# A two-helix minibinder against a CARD protein

The binder covers a largely helical surface of a CARD domain-containing protein from Salarias fasciatus, where leucine and methionine side chains lie among charged ones.

Target sequence: MQAKKKLLSVRKDFIDRVSSSVVKELLDILLQREVINFNEKGQIQAKQQDRDVSEALIDMVLMKGEPACRIMTDAFCKLDRYLSADLKLT

Starting binder: SEAEEELEELEEEEERIKRRLRRLIYKLDDLIDGGAGDEELEEAYDQFDEAFDRLQEVIQRKQALAQ

Every structure and binding outcome here is a computed prediction, not a laboratory measurement. Each mutant is made from, and compared with, the incumbent, the best design so far.

## 1. Positions 18, 49 and 55

Binder K18 and L55 graze target M63, and D49 forms a salt bridge with target K4. What follows from K to V at position 18, D to F at 49 and L to V at 55?

Predicted binding is much weaker, with no reliable pose. Losing the salt bridge may contribute, but the changes cannot be separated.

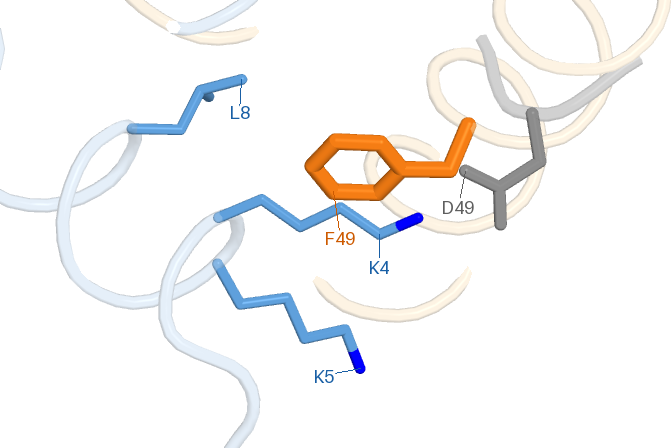
D to F at position 49 near target K4, K5 and L8, with the old side chain gray, the new one orange and target residues blue. These views use one predicted model apiece and draw its polar contacts as dashes; a bond that most other predictions lack is treated as absent in the text.

## 2. Positions 26, 32 and 52

Binder Y26 packs against target R11, I32 brushes L8 and S9, and F52 covers M63, K64 and G65. How do Y to E at position 26, I to S at 32 and F to T at 52 fare?

The mutant is predicted to bind worse. E26 and S32 make no lasting contact, while T52 keeps M63 and hydrogen-bonds to K4. New contacts from binder F48 and Q56 apparently fail to offset the reduced packing.

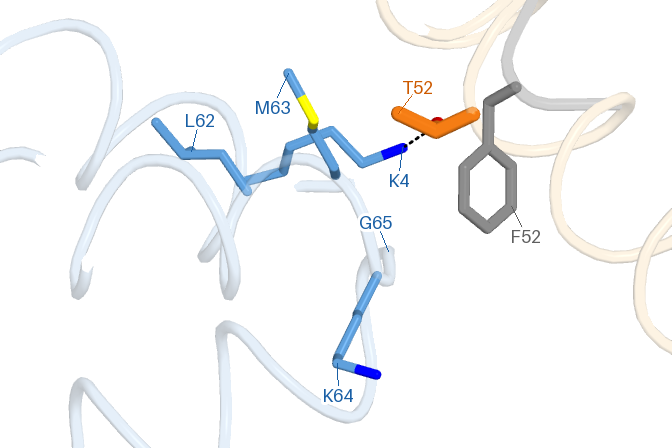
F to T at position 52, with target K4, M63, K64 and G65.

## 3. Position 32

Binder I32 only skims target L8 and S9. What does I to F at position 32 do?

It brings a predicted gain and becomes the incumbent. F32 packs against both residues, although binder I25 loses target D59. The longer, flat ring probably reaches surface that isoleucine leaves exposed.

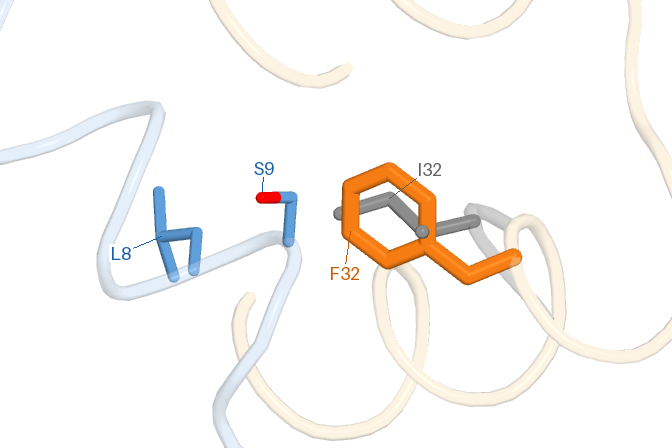
I to F at position 32, with target L8 and S9.

## 4. Position 48

Binder F48 rests against target K4 and L62. What happens with F to M at position 48?

The predicted loss is large. M48 touches L8 instead, and binder L21 loses target M63. Methionine is hydrophobic too, but its flexible chain likely fills this space less well than a rigid ring.

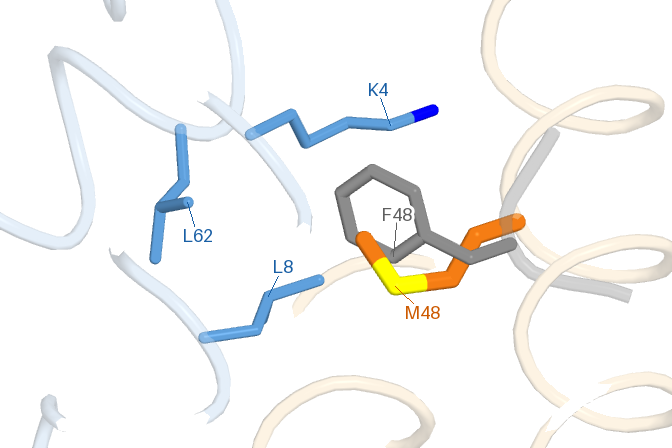
F to M at position 48, with target K4, L8 and L62.

## 5. Positions 18, 32 and 45

Binder K18 grazes target M63, F32 covers L8 and S9, and Y45 lies against K5 and L8. What comes of K to R at position 18, F to R at 32 and Y to R at 45?

The mutant is predicted to bind far worse and finds no dependable pose. Together the changes strip two rings from L8 and add positive charge near target lysines, both plausible causes.

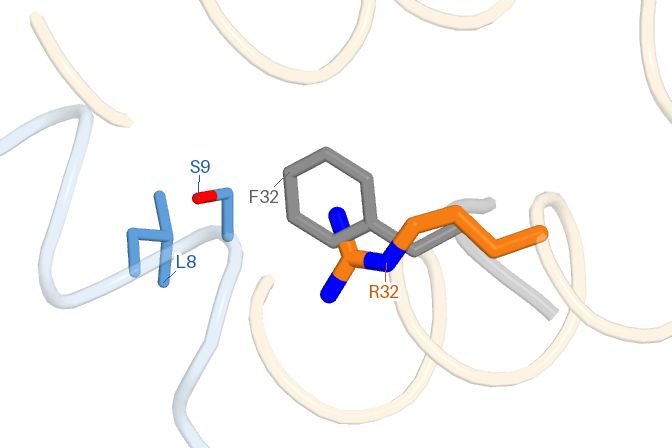
F to R at position 32, with target L8 and S9.

## 6. Position 52

Binder F52 spans target M63, K64 and G65. How does F to Y at position 52 affect binding?

Predicted binding is far weaker. Yet Y52 keeps all three contacts and hydrogen-bonds to the K64 backbone, while binder Y26 gains a hydrogen bond to target E55. The contacts do not explain this result.

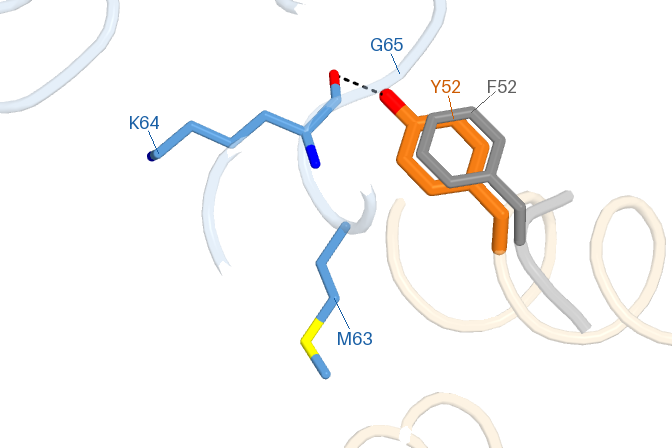
F to Y at position 52, with target M63, K64 and G65.

## 7. Position 45

Binder Y45 packs against target K5 and L8. What is the effect of Y to I at position 45?

The result is a predicted loss. I45 retains K5 but not L8, suggesting that the shorter, branched side chain cannot span both.

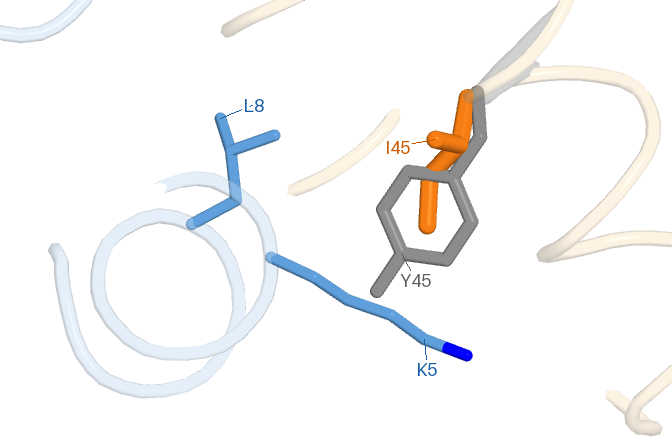
Y to I at position 45, with target K5 and L8.

## 8. Positions 22, 32 and 48

Binder R22 brushes target M63, F32 meets L8 and S9, and F48 meets K4 and L62. What about R to V at position 22, F to T at 32 and F to W at 48?

Predicted binding is much weaker, and the pose is uncertain. Threonine may be too small or tryptophan too bulky, but neither is tested alone.

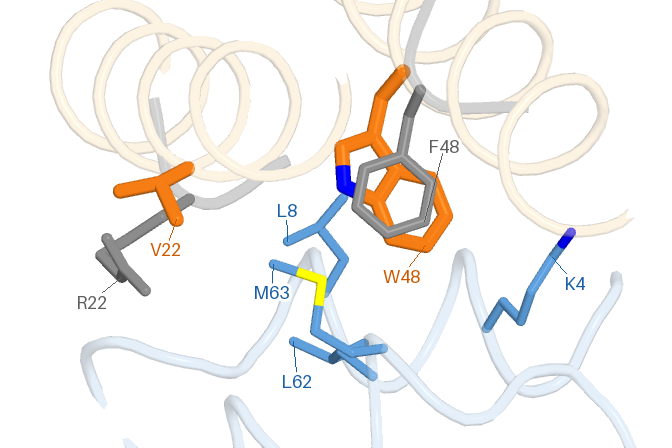
F to W at position 48 and R to V at 22, with target K4, L8, L62 and M63.

## 9. Positions 25, 32 and 52

Binder I25 touches target R11 and L62, F32 covers L8 and S9, and F52 spans M63 to G65. How do I to T at position 25, F to W at 32 and F to V at 52 fare?

They bring a large predicted loss. T25 keeps only R11, W32 merely skims L8 and S9, and V52 meets K4 and M63. Binder Y45 and F48 also shift partners, suggesting a poorer fit overall.

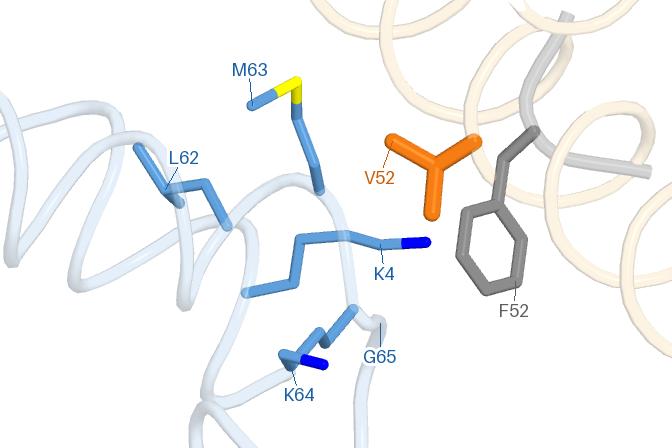
F to V at position 52, with target K4, M63, K64 and G65.

## 10. Position 25

Binder I25 sits against target R11 and L62. What does I to R at position 25 do?

This mutant is predicted to bind much worse. The binder takes a different pose, with R25 against target E34 and A68. A long cation probably fits poorly between R11 and hydrophobic L62.

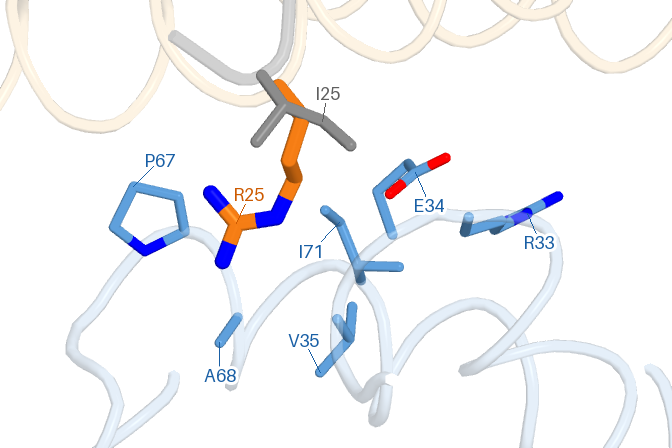
I to R at position 25, with target E34, P67 and A68 and the old binder overlaid on the mutant's pose.

## 11. Positions 25, 52 and 64

Binder I25 contacts target R11 and L62, F52 spans M63 to G65, and binder A64 has no regular partner. What follows from I to L at position 25, F to A at 52 and A to E at 64?

Predicted binding is stronger, and this mutant becomes the incumbent. L25 packs against R11 and D59, A52 keeps M63, and binder E64 stays free. Binder F48 gives up K4 and joins L55 on M63, while Q56 hydrogen-bonds to the M63 backbone. Alanine may let its neighbours close in, though no single change can take the credit.

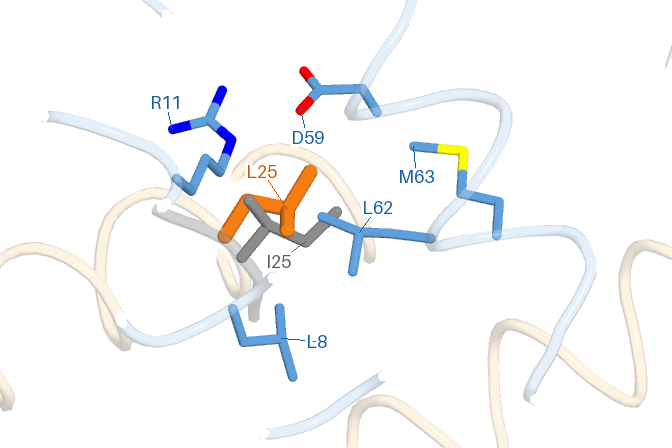
I to L at position 25, with target R11, D59 and L62.

## 12. Position 12

Binder E12 has no lasting target contact. What does E to G at position 12 do?

Predicted binding is about the same, and the incumbent stays. G12 is also free of the target. Glycine tends to destabilize helices, but no cost shows here.

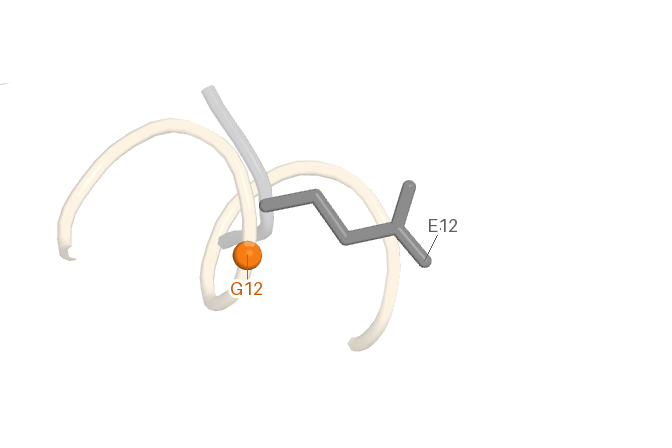
E to G at position 12, with no target residue close enough to draw.

## 13. Position 16

Binder R16 has no steady partner on the target. What about R to E at position 16?

Predicted binding is essentially unchanged, so the incumbent stands. E16 also lacks a partner, probably why reversing the charge matters little.

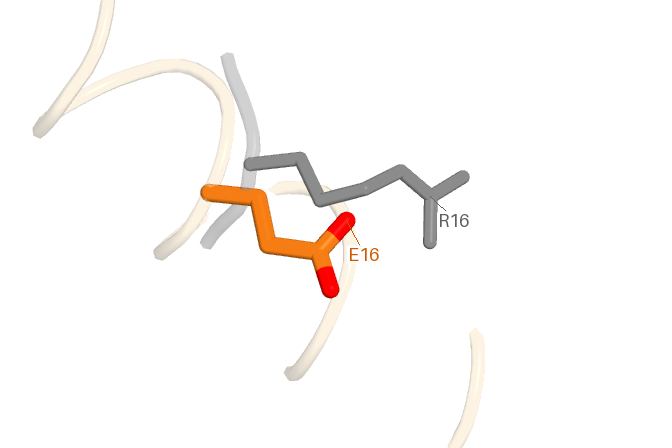
R to E at position 16, with no target residue near enough to show.

## 14. Positions 29, 42 and 49

Binder D29, E42 and D49 form salt bridges with target R11, K5 and K4 respectively, and D29 also touches K12. What comes of D to Q at position 29, E to Y at 42 and D to K at 49?

The predicted loss is large, with no trustworthy pose. Removing three acids and placing a lysine near K4 likely spoils the charge match.

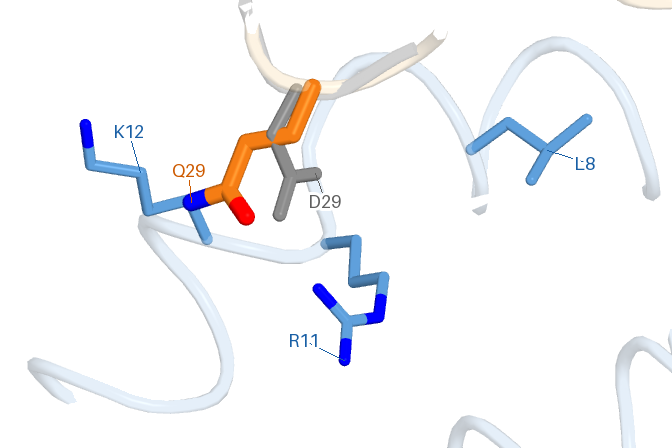
D to Q at position 29, with target L8, R11 and K12 and the mutant overlaid on the incumbent's pose.

## 15. Position 28

Binder L28 packs against target L8. How does L to E at position 28 fare?

Predicted binding is far weaker, and no convincing pose emerges. Burying a carboxylate against leucine is probably too costly, even on this lysine-rich surface.

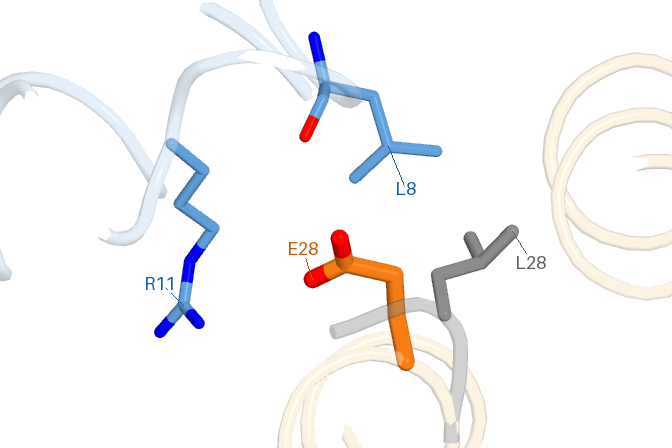
L to E at position 28, with target L8 and R11.

## 16. Position 42

Binder E42 forms a salt bridge with target K5. What happens with E to N at position 42?

Predicted binding holds about level, and the incumbent remains. N42 only brushes K5, so this bridge seems dispensable, perhaps because water competes for it.

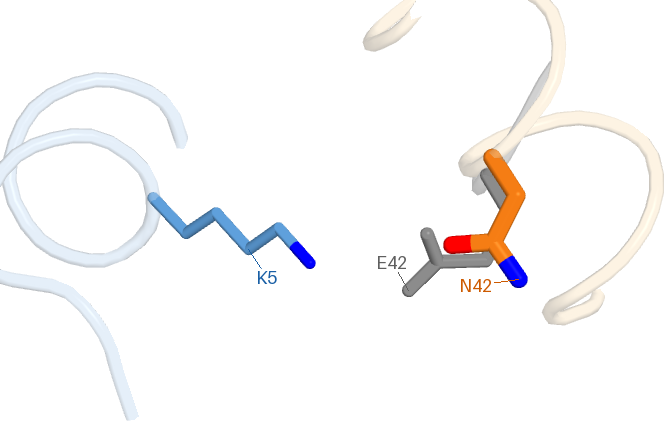
E to N at position 42, with target K5.

## 17. Positions 28, 49 and 56

Binder L28 meets target L8, D49 pairs with K4, and Q56 touches K64 and hydrogen-bonds to the M63 backbone. What follows from L to I at position 28, D to E at 49 and Q to N at 56?

The mutant is predicted to bind much worse. I28 just grazes L8, E49 touches K4 without a salt bridge, and N56 bonds to the K64 backbone instead. Binder F32 loses L8, and F48 and A52 lose M63, despite new contacts elsewhere. Together, chemically similar replacements seem to upset a close fit.

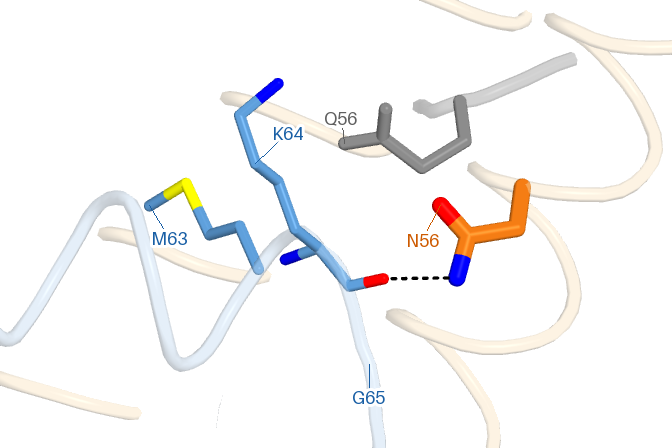
Q to N at position 56, with target M63, K64 and G65.

## 18. Positions 25, 42 and 55

Binder L25 lies against target R11 and D59, E42 pairs with K5, and L55 touches M63. What about L to E at position 25, E to Q at 42 and L to N at 55?

A large predicted loss follows, with no reliable pose. Since position 42 tolerates asparagine, the two lost leucines are the likelier cause.

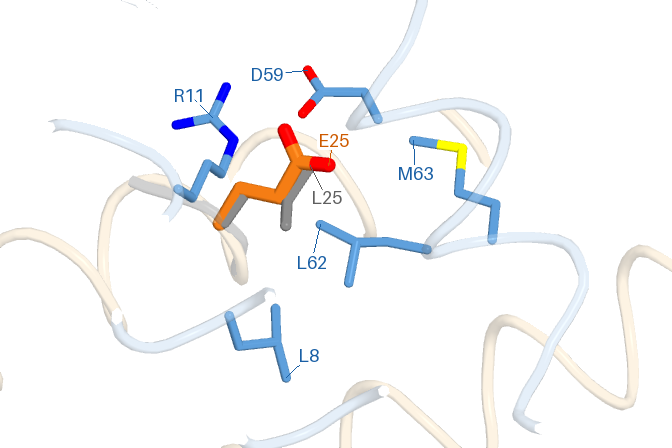
L to E at position 25, with target R11, D59 and L62 and the mutant overlaid on the incumbent's pose.

## 19. Positions 2, 9 and 38

Binder E2, E9 and D38 make no lasting target contacts. How do E to P at position 2, E to V at 9 and D to E at 38 fare?

Predicted binding hardly moves, and the incumbent stays. The new residues also lack target contacts, which probably explains the indifference.

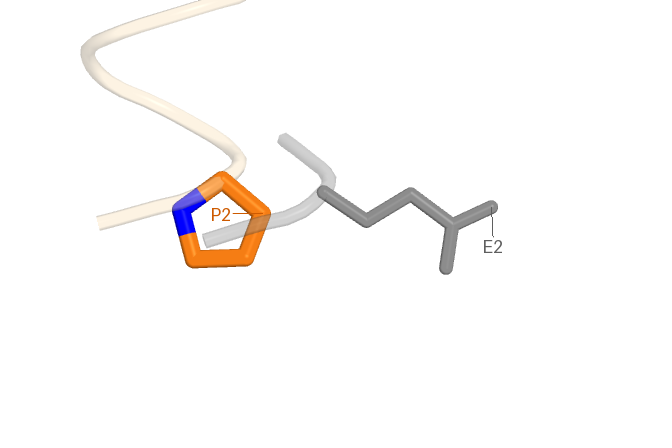
E to P at position 2, with no target residue close enough to draw.

## What this target wants

The best design is mutant 11, which has a confidently modelled interface and is predicted to bind better than the start. It carries I to L at position 25, I to F at 32, F to A at 52 and A to E at 64.

Final binder: SEAEEELEELEEEEERIKRRLRRLLYKLDDLFDGGAGDEELEEAYDQFDEAADRLQEVIQRKQELAQ

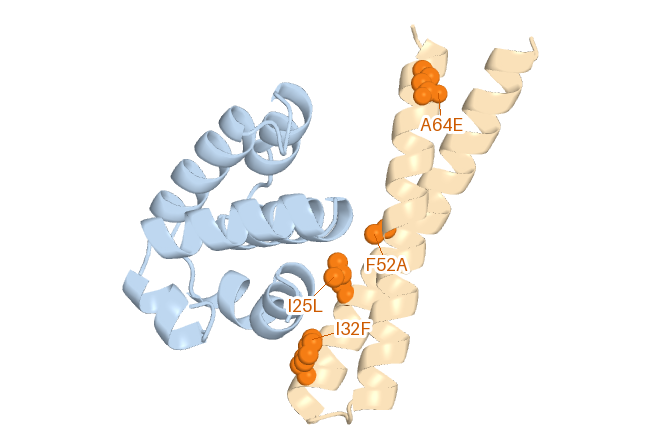
The final complex, with the target pale blue, the binder pale orange and side chains that differ from the start as orange spheres.

The predictions favor hydrophobic cover on two target patches. Around target L8, they favor leucine at binder position 28, phenylalanine at 32 and tyrosine at 45. Around target L62 and M63, they favor phenylalanine at 48, supported in the final model by L21, A52, L55 and the hydrogen bond from Q56. Position 25 suits leucine or isoleucine beside target R11.

Binder acids D29, D33 and D49 match target R11, K12 and K4. None is tested alone, whereas the bridge from binder E42 appears optional. Binder positions 2, 9, 12, 16 and 38 tolerate the changes tried.

The predictions argue against arginine at 25, glutamate at 28, replacing the rings at 45 or 48 with nonaromatic chains, tyrosine at 52, and removing several interface acids at once.